# A minibinder on a DinB-like domain, substitution by substitution

Our surface belongs to a bacterial DinB-like domain-containing protein. It brings together loops bearing aromatic side chains and prolines, a hairpin rich in glutamates, and helices lined with histidines. A 64-residue minibinder lies across it.

The target's sequence: MAGRNATASNAEAPQFPVGPFVPEDNYGPQRREEVIAEVVHAPAALRTSVRGLAPAQLEARYRNWTIRQIVHHIADSHLNAFIRFKLALTEDRPTIKPYDEGRWVTLDDSRVADIEPTLALLEALHTRWVGVLRAMTPEQFARTYFHPEAREEVTLAEALSNYAWHGRHHTAQILWVRRHRLGLAD

The starting binder's sequence: RESLMRFLRRRRNSQQGDDQPEIYERAEEALERVEAAEARGDDSEEAEERRRELRSLLMQIMNI

Every structure and verdict here comes from computation, with no affinity measured. A script chooses the substitutions, all in the binder, and each candidate is compared with the template, the best design up to that point.

## Arg1Lys/Arg55Met

We begin with Arg1, which grazes the target's Arg151, and Arg55, on the binder's fourth helix, which forms salt bridges with target Glu152 and Glu158 and hydrogen-bonds to the Glu153 backbone. This variant is predicted to be destabilizing for binding. The model finds no reliable placement for it. Methionine cannot pair with those acids, a plausible cause, although two residues change together.

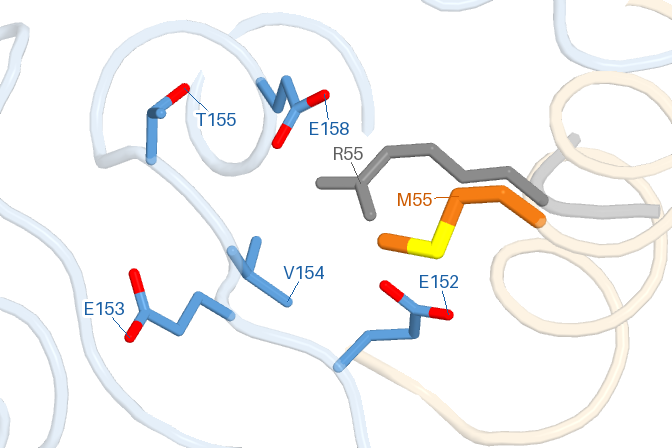
Arg55Met near target Glu152, Glu153 and Glu158, with the old side chain gray, the new one orange and target residues blue. These views use one predicted model apiece and draw its polar contacts as dashes; the text goes by what most predictions agree on, which may be fewer bonds.

## Glu22Leu/Ile23Val

On the third helix, Glu22 touches the target's Gln15 and pairs with its Arg63, while Ile23 rests against its Phe16. The predicted effect on binding is neutral. Leucine keeps the Gln15 contact and valine still reaches Phe16, so the lost salt bridge seems dispensable. The template stays.

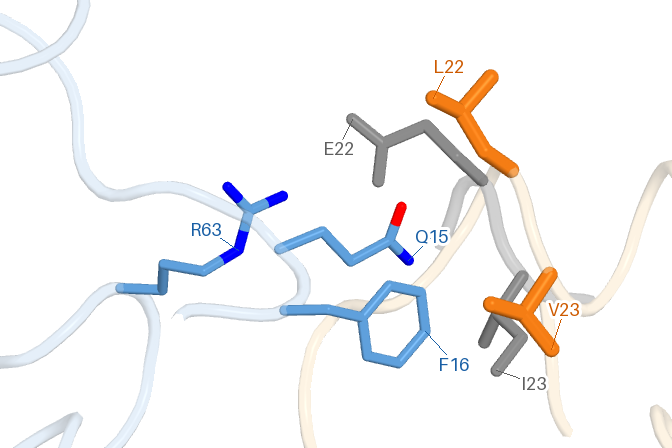
Glu22Leu/Ile23Val beside target Gln15, Phe16 and Arg63.

## Ile64Leu

The binder's C-terminal Ile64 lies against target His147 and Val154, its backbone hydrogen-bonding to Tyr145. If it becomes leucine, binding is expected to be better. The terminus relocates: its backbone now bonds to target His73 and His166, and its side chain meets Glu101. Moving the branch point away from the backbone may permit this arrangement. This candidate becomes the template.

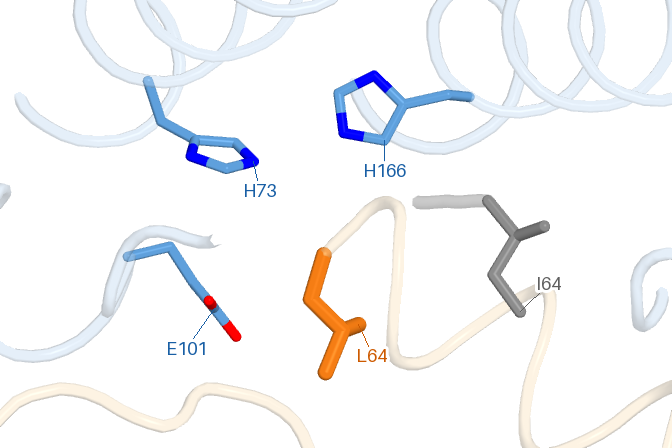
Ile64Leu near target His73, Glu101 and His166, with the old binder superimposed on the new pose.

## Glu22Ala/Ile23Val

In this template, Glu22 still pairs with target Arg63 and Ile23 still touches Phe16. Here's what the substitutions do: they raise predicted affinity. Ala22 only skims the target's Gln15, Val23 keeps Phe16, and the binder's second helix gains contacts with target Asn64 and Trp65. Smaller side chains may let that helix settle, though neither substitution is tested alone. We carry both forward.

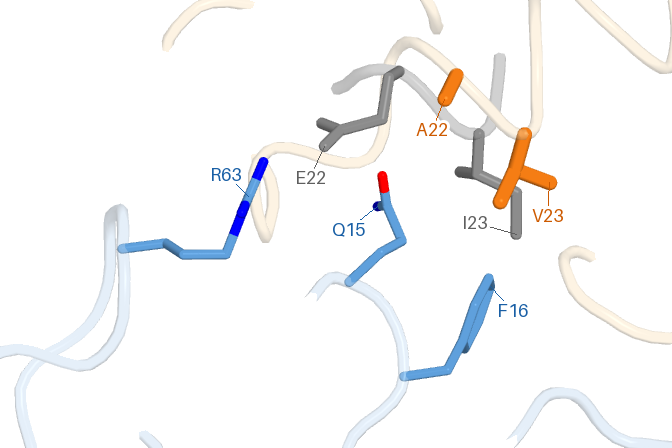
Glu22Ala/Ile23Val with target Gln15, Phe16 and Arg63.

## Phe7Leu/Leu58Asp

Phe7, on the first helix, leans on target Glu149, and Leu58, on the fourth, leans on Glu152. The computed verdict is strongly destabilizing for binding. No dependable pose emerges. Aspartate would put negative charge beside a glutamate, a likely liability, but losing the aromatic ring could matter too.

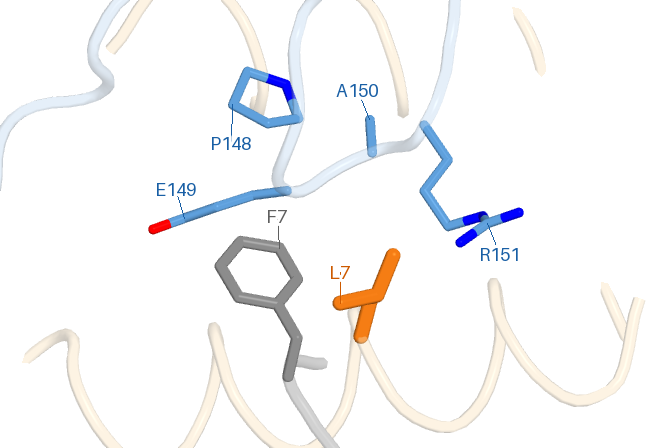
Phe7Leu beside the target loop from Pro148 to Arg151.

## Leu58Tyr/Leu64Phe

Here Leu58, against target Glu152, and Leu64, against Glu101, both become aromatic. The predicted effect on binding is strongly negative. Tyr58 makes only glancing contact, while Phe64 moves to target His147 and Val154, roughly where isoleucine once sat. Binder Met59 and Met62 lose contacts with those same residues, suggesting that the bulky ring displaces its neighbors.

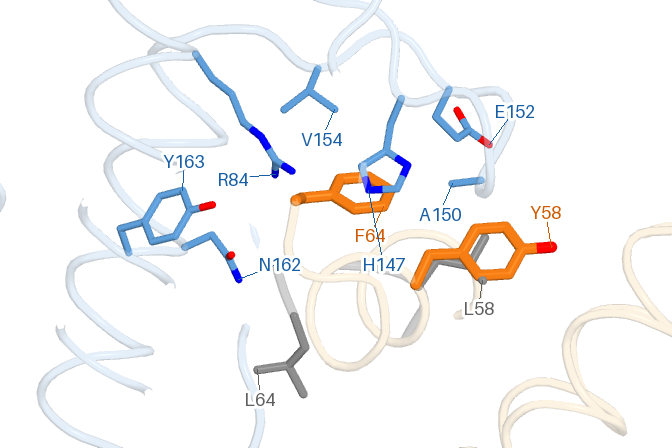
Leu58Tyr/Leu64Phe near target His147, Glu152 and Val154, with the old binder overlaid on the new pose.

## Arg10Gln/Met62Leu

Arg10 brushes target Glu149. Met62, near the end of the fourth helix, nestles among target His147, Ala150, Glu152 and Val154. With both substitutions, modelled binding is comparable. Gln10 has no lasting contact and Leu62 keeps only Ala150, but new hydrogen bonds from the second helix may compensate. We keep the template.

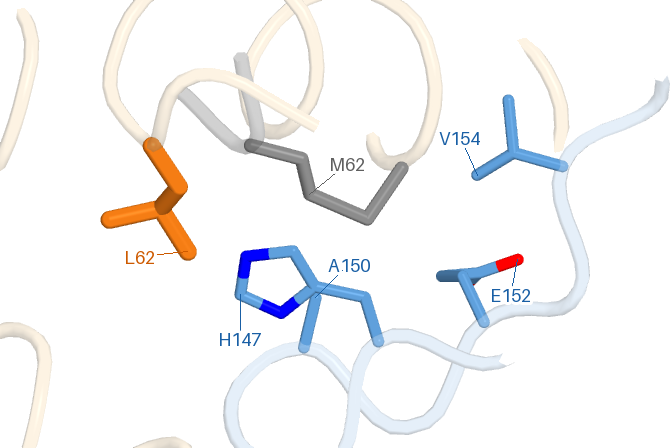
Met62Leu among target His147, Ala150, Glu152 and Val154.

## Leu4His/Met59Lys

Leu4, on the first helix, touches target Ala150. Met59, on the fourth, covers target Phe21, Pro23, Val154 and Glu158, with a backbone bond to Asn162. Together these substitutions sharply lower predicted affinity. The model cannot settle on a bound arrangement. Despite the nearby glutamate, lysine's charge probably suits this largely nonpolar patch poorly, and His4 may add to the cost.

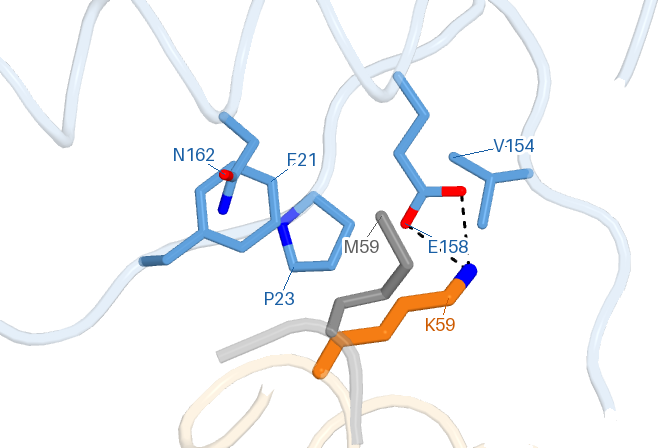
Met59Lys near target Phe21, Pro23, Val154 and Glu158.

## Asp19Gly

Asp19, on the second helix, makes a backbone hydrogen bond to the target's Gln15. This variant is computed to be destabilizing for binding. Gly19 bonds to target Arg63 instead, and farther away, binder Asn63 loses a hydrogen bond to target Asn162. Glycine's flexibility may loosen the helix, although the contacts leave the cause open.

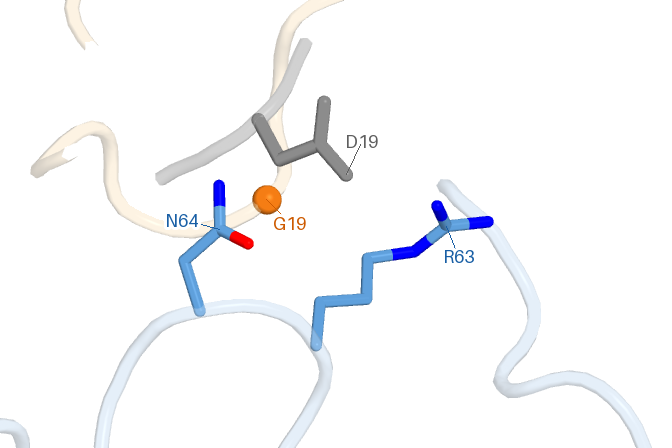
Asp19Gly beside target Arg63 and Asn64.

## Asp19Met/Gln20Tyr

Asp19 has that same backbone bond, and Gln20, in the following loop, has no persistent partner. The predicted effect of this pair on binding is strongly positive. Met19 lies against target Asn64 and Trp65. Tyr20 meets the target's Gln15, Phe16 and His169, and hydrogen-bonds to His169 and Gln173. Both plausibly bury additional surface, with tyrosine also supplying a polar tip, and we cannot divide the credit. This is our new template.

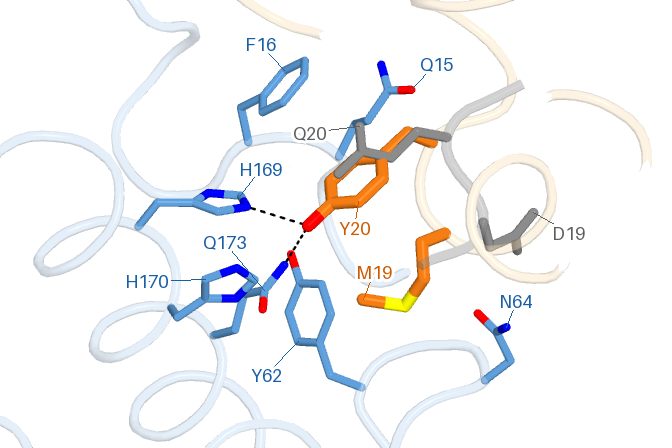
Asp19Met/Gln20Tyr among target Gln15, Phe16, Asn64, His169 and Gln173.

## Asp18Gln/Ala22Glu

Asp18 touches target Asn64, and the Ala22 backbone bonds to the target's Gln15. If both are substituted, binding is predicted to be comparable. Gln18 keeps its neighbor, and Glu22 restores the salt bridge with target Arg63. Once again that bridge seems to matter little, perhaps because water competes for both charges. The template is unchanged.

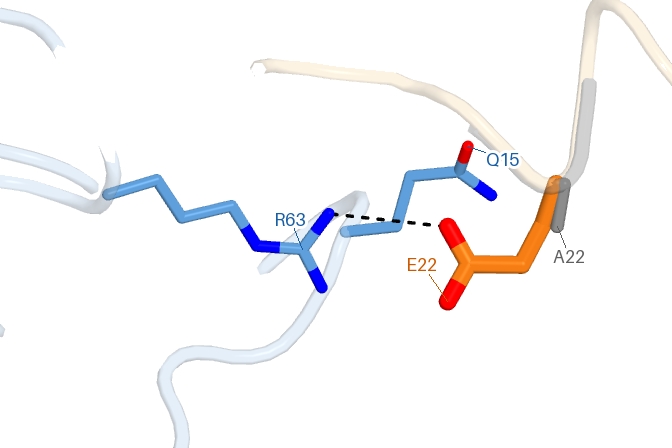
Ala22Glu beside target Gln15 and Arg63.

## Met59Leu

Met59 now contacts target Phe21, Val154 and Glu158, and its backbone bonds to Asn162. Here's what leucine does: it leaves predicted affinity about the same. It keeps the backbone bond and shifts toward target Pro23. Another nonpolar side chain apparently serves, but we retain methionine.

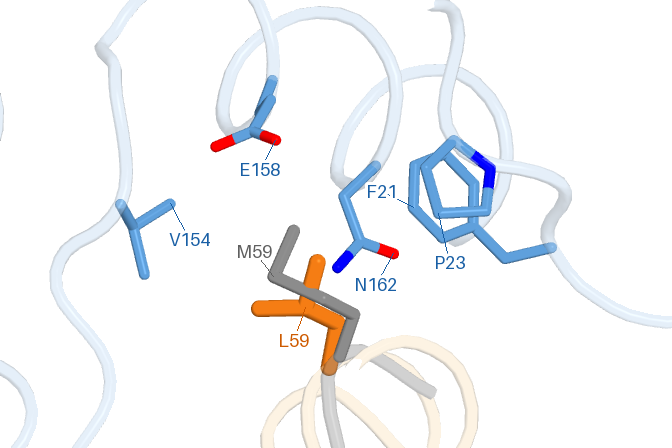
Met59Leu among target Phe21, Pro23, Val154 and Asn162.

## Arg1Met/Gln16Gly

Arg1 sits close to the like charge of target Arg151, while Gln16, on the second helix, touches target Trp65 and Glu101. The computed verdict is neutral for binding. Met1 removes the like-charge pairing, Gly16 loses steady contact, and binder Arg11 gains a salt bridge with target Asp100. Gains and losses may cancel, and the template stands.

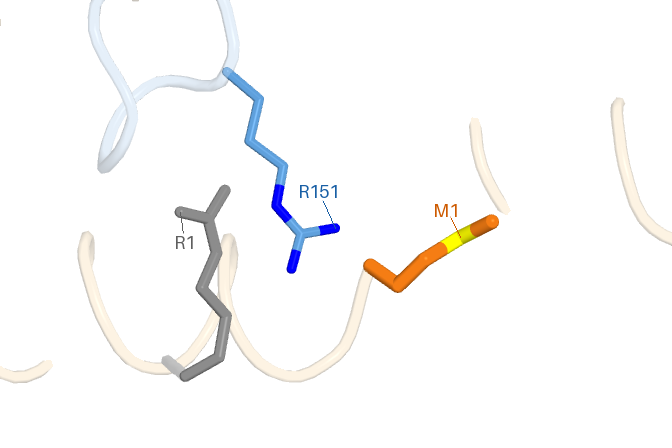
Arg1Met near target Arg151, with the old binder superimposed on the new pose.

## Met19Gln/Asn63Asp

Met19 rests on target Asn64 and Trp65. The binder's Asn63, in its tail, hydrogen-bonds to target Asn162 and touches Tyr163 and His166. The predicted effect on binding is negative. Gln19 keeps a hydrogen bond to Asn64 but gives up the packing. Asp63 bonds to Tyr163 and pairs with target Arg84, yet leaves Asn162. The new salt bridge apparently cannot repay the combined losses.

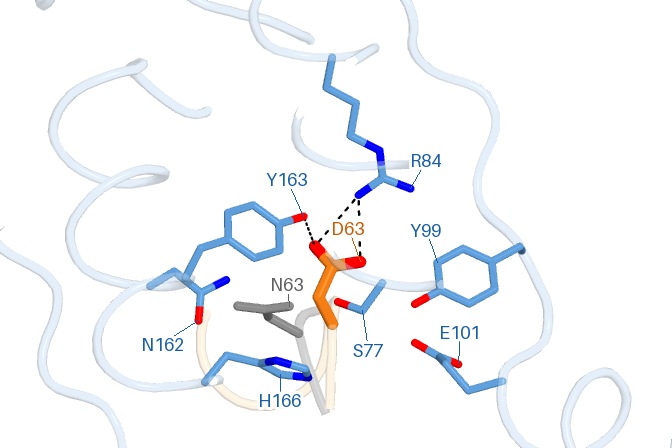
Asn63Asp near target Arg84, Asn162, Tyr163 and His166.

## Ser56Thr/Met59Leu

Ser56 just reaches target Pro23, one helical turn from Met59 and its patch around Phe21 and Val154. With these substitutions, binding is expected to be comparable. Thr56 sits against Pro23, and Leu59 touches Phe21, Pro23 and Val154. The patch stays covered by nonpolar groups, which may explain the tolerance. Neither substitution is carried forward.

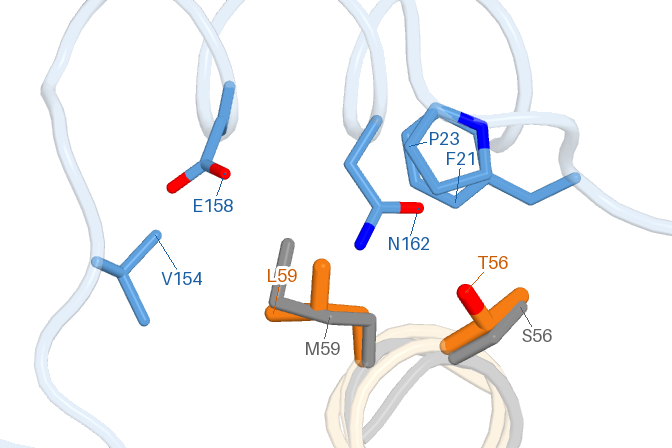
Ser56Thr/Met59Leu beside target Phe21, Pro23 and Val154.

## Glu2Arg/Leu58Phe

Glu2 lies near the like-charged target Glu149, with a backbone bond to Arg151, and Leu58 rests on Glu152. This pair lowers predicted affinity. Arg2 finds no stable partner, despite the charge reversal. Phe58 turns to target Ala150, and binder Met62 loses Glu152 and Val154. The ring may crowd its neighbor, though the lost backbone bond could also contribute.

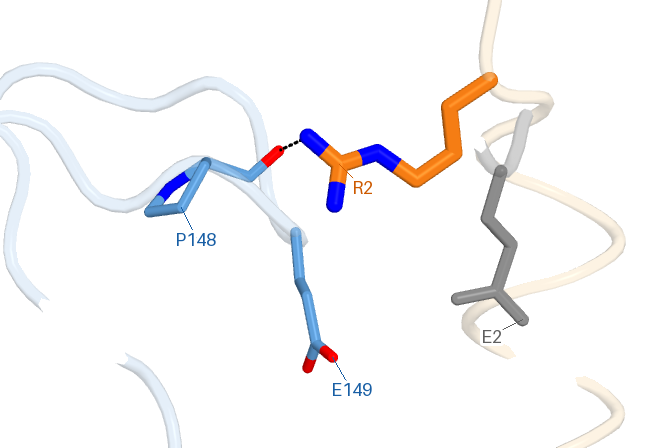
Glu2Arg near target Pro148 and Glu149.

## Arg1Tyr/Arg55His

Arg1 neighbors target Arg151, and Arg55 still engages Glu152, Glu158 and the Glu153 backbone. This variant is predicted to be strongly destabilizing for binding. Tyr1 makes no consistent contact, and His55 holds only a hydrogen bond to Glu152. Histidine is shorter and mostly uncharged, so the missing salt bridges are the likelier cause, as with methionine earlier.

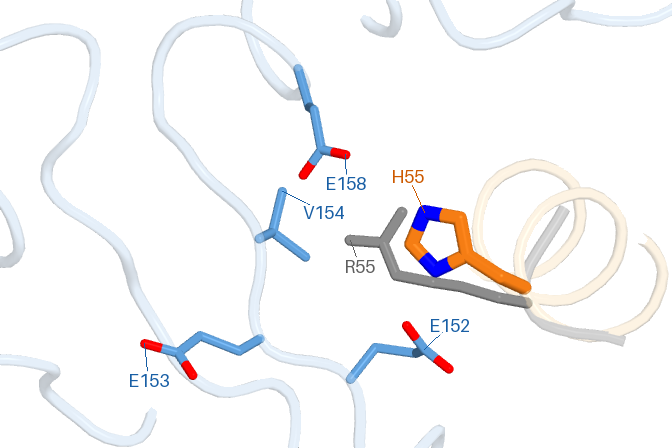
Arg55His beside target Glu152, Glu153 and Glu158.

## Phe7Tyr

Phe7 lies against Glu149 in the target's hairpin loop. The predicted effect of tyrosine on binding is neutral. The ring keeps that contact and also touches target Ala150, while the added hydroxyl seems to find no hydrogen-bonding partner on the target. The template keeps phenylalanine.

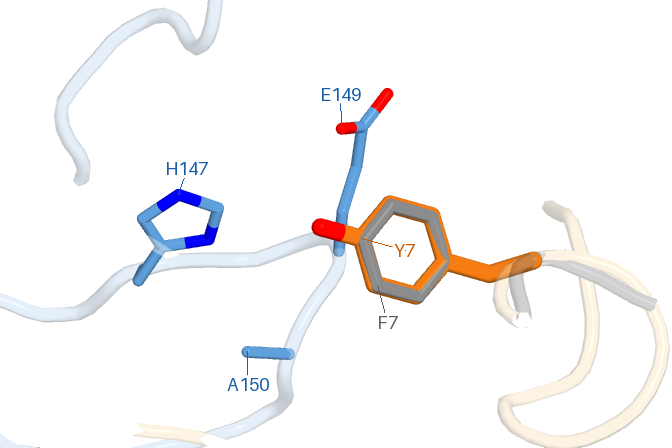
Phe7Tyr beside target His147, Glu149 and Ala150.

## What this target wants

The best design overall combines Ile64Leu, Glu22Ala/Ile23Val and Asp19Met/Gln20Tyr. It is predicted to bind far better than the starting binder, and its interface is modelled with confidence.

Its sequence: RESLMRFLRRRRNSQQGDMYPAVYERAEEALERVEAAEARGDDSEEAEERRRELRSLLMQIMNL

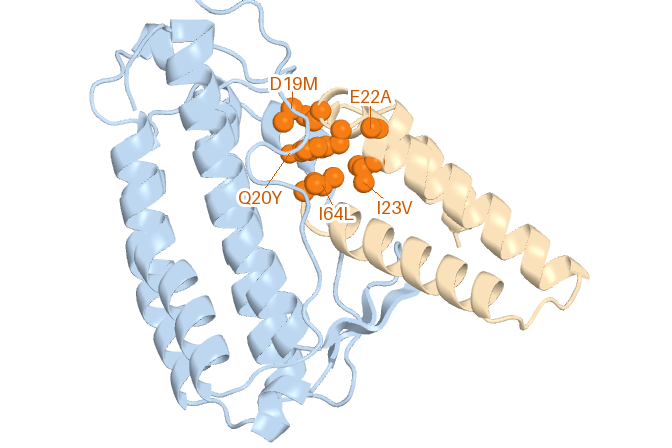
The final complex, with the target pale blue, the binder pale orange and side chains that differ from the start as orange spheres.

The predictions favor a binder that holds this surface in two places. One is the fourth helix and tail. There, position 55 appears to need a long, positive side chain for target Glu152 and Glu158, and position 59 a nonpolar one, methionine or leucine, for the patch around target Phe21. Gln60, never varied, sits among target Phe16, Pro20, Phe21 and Trp165. Asparagine is favored at 63, beside target Asn162, and leucine at 64, with its backbone toward the target's histidines.

The other is the stretch from 19 to 23. Here the predictions favor methionine at 19 against target Trp65, tyrosine at 20 reaching His169 and Gln173, and the compact alanine and valine at 22 and 23.

They argue against glycine at 19, lysine at 59, an acid or a ring at 58, phenylalanine at 64, and giving up the charge at 55. Most of these warnings come from paired substitutions and remain inferences. Finally, an extra salt bridge is no guarantee: on this surface, the largest predicted gain comes with large, uncharged side chains that add packing and hydrogen bonds together.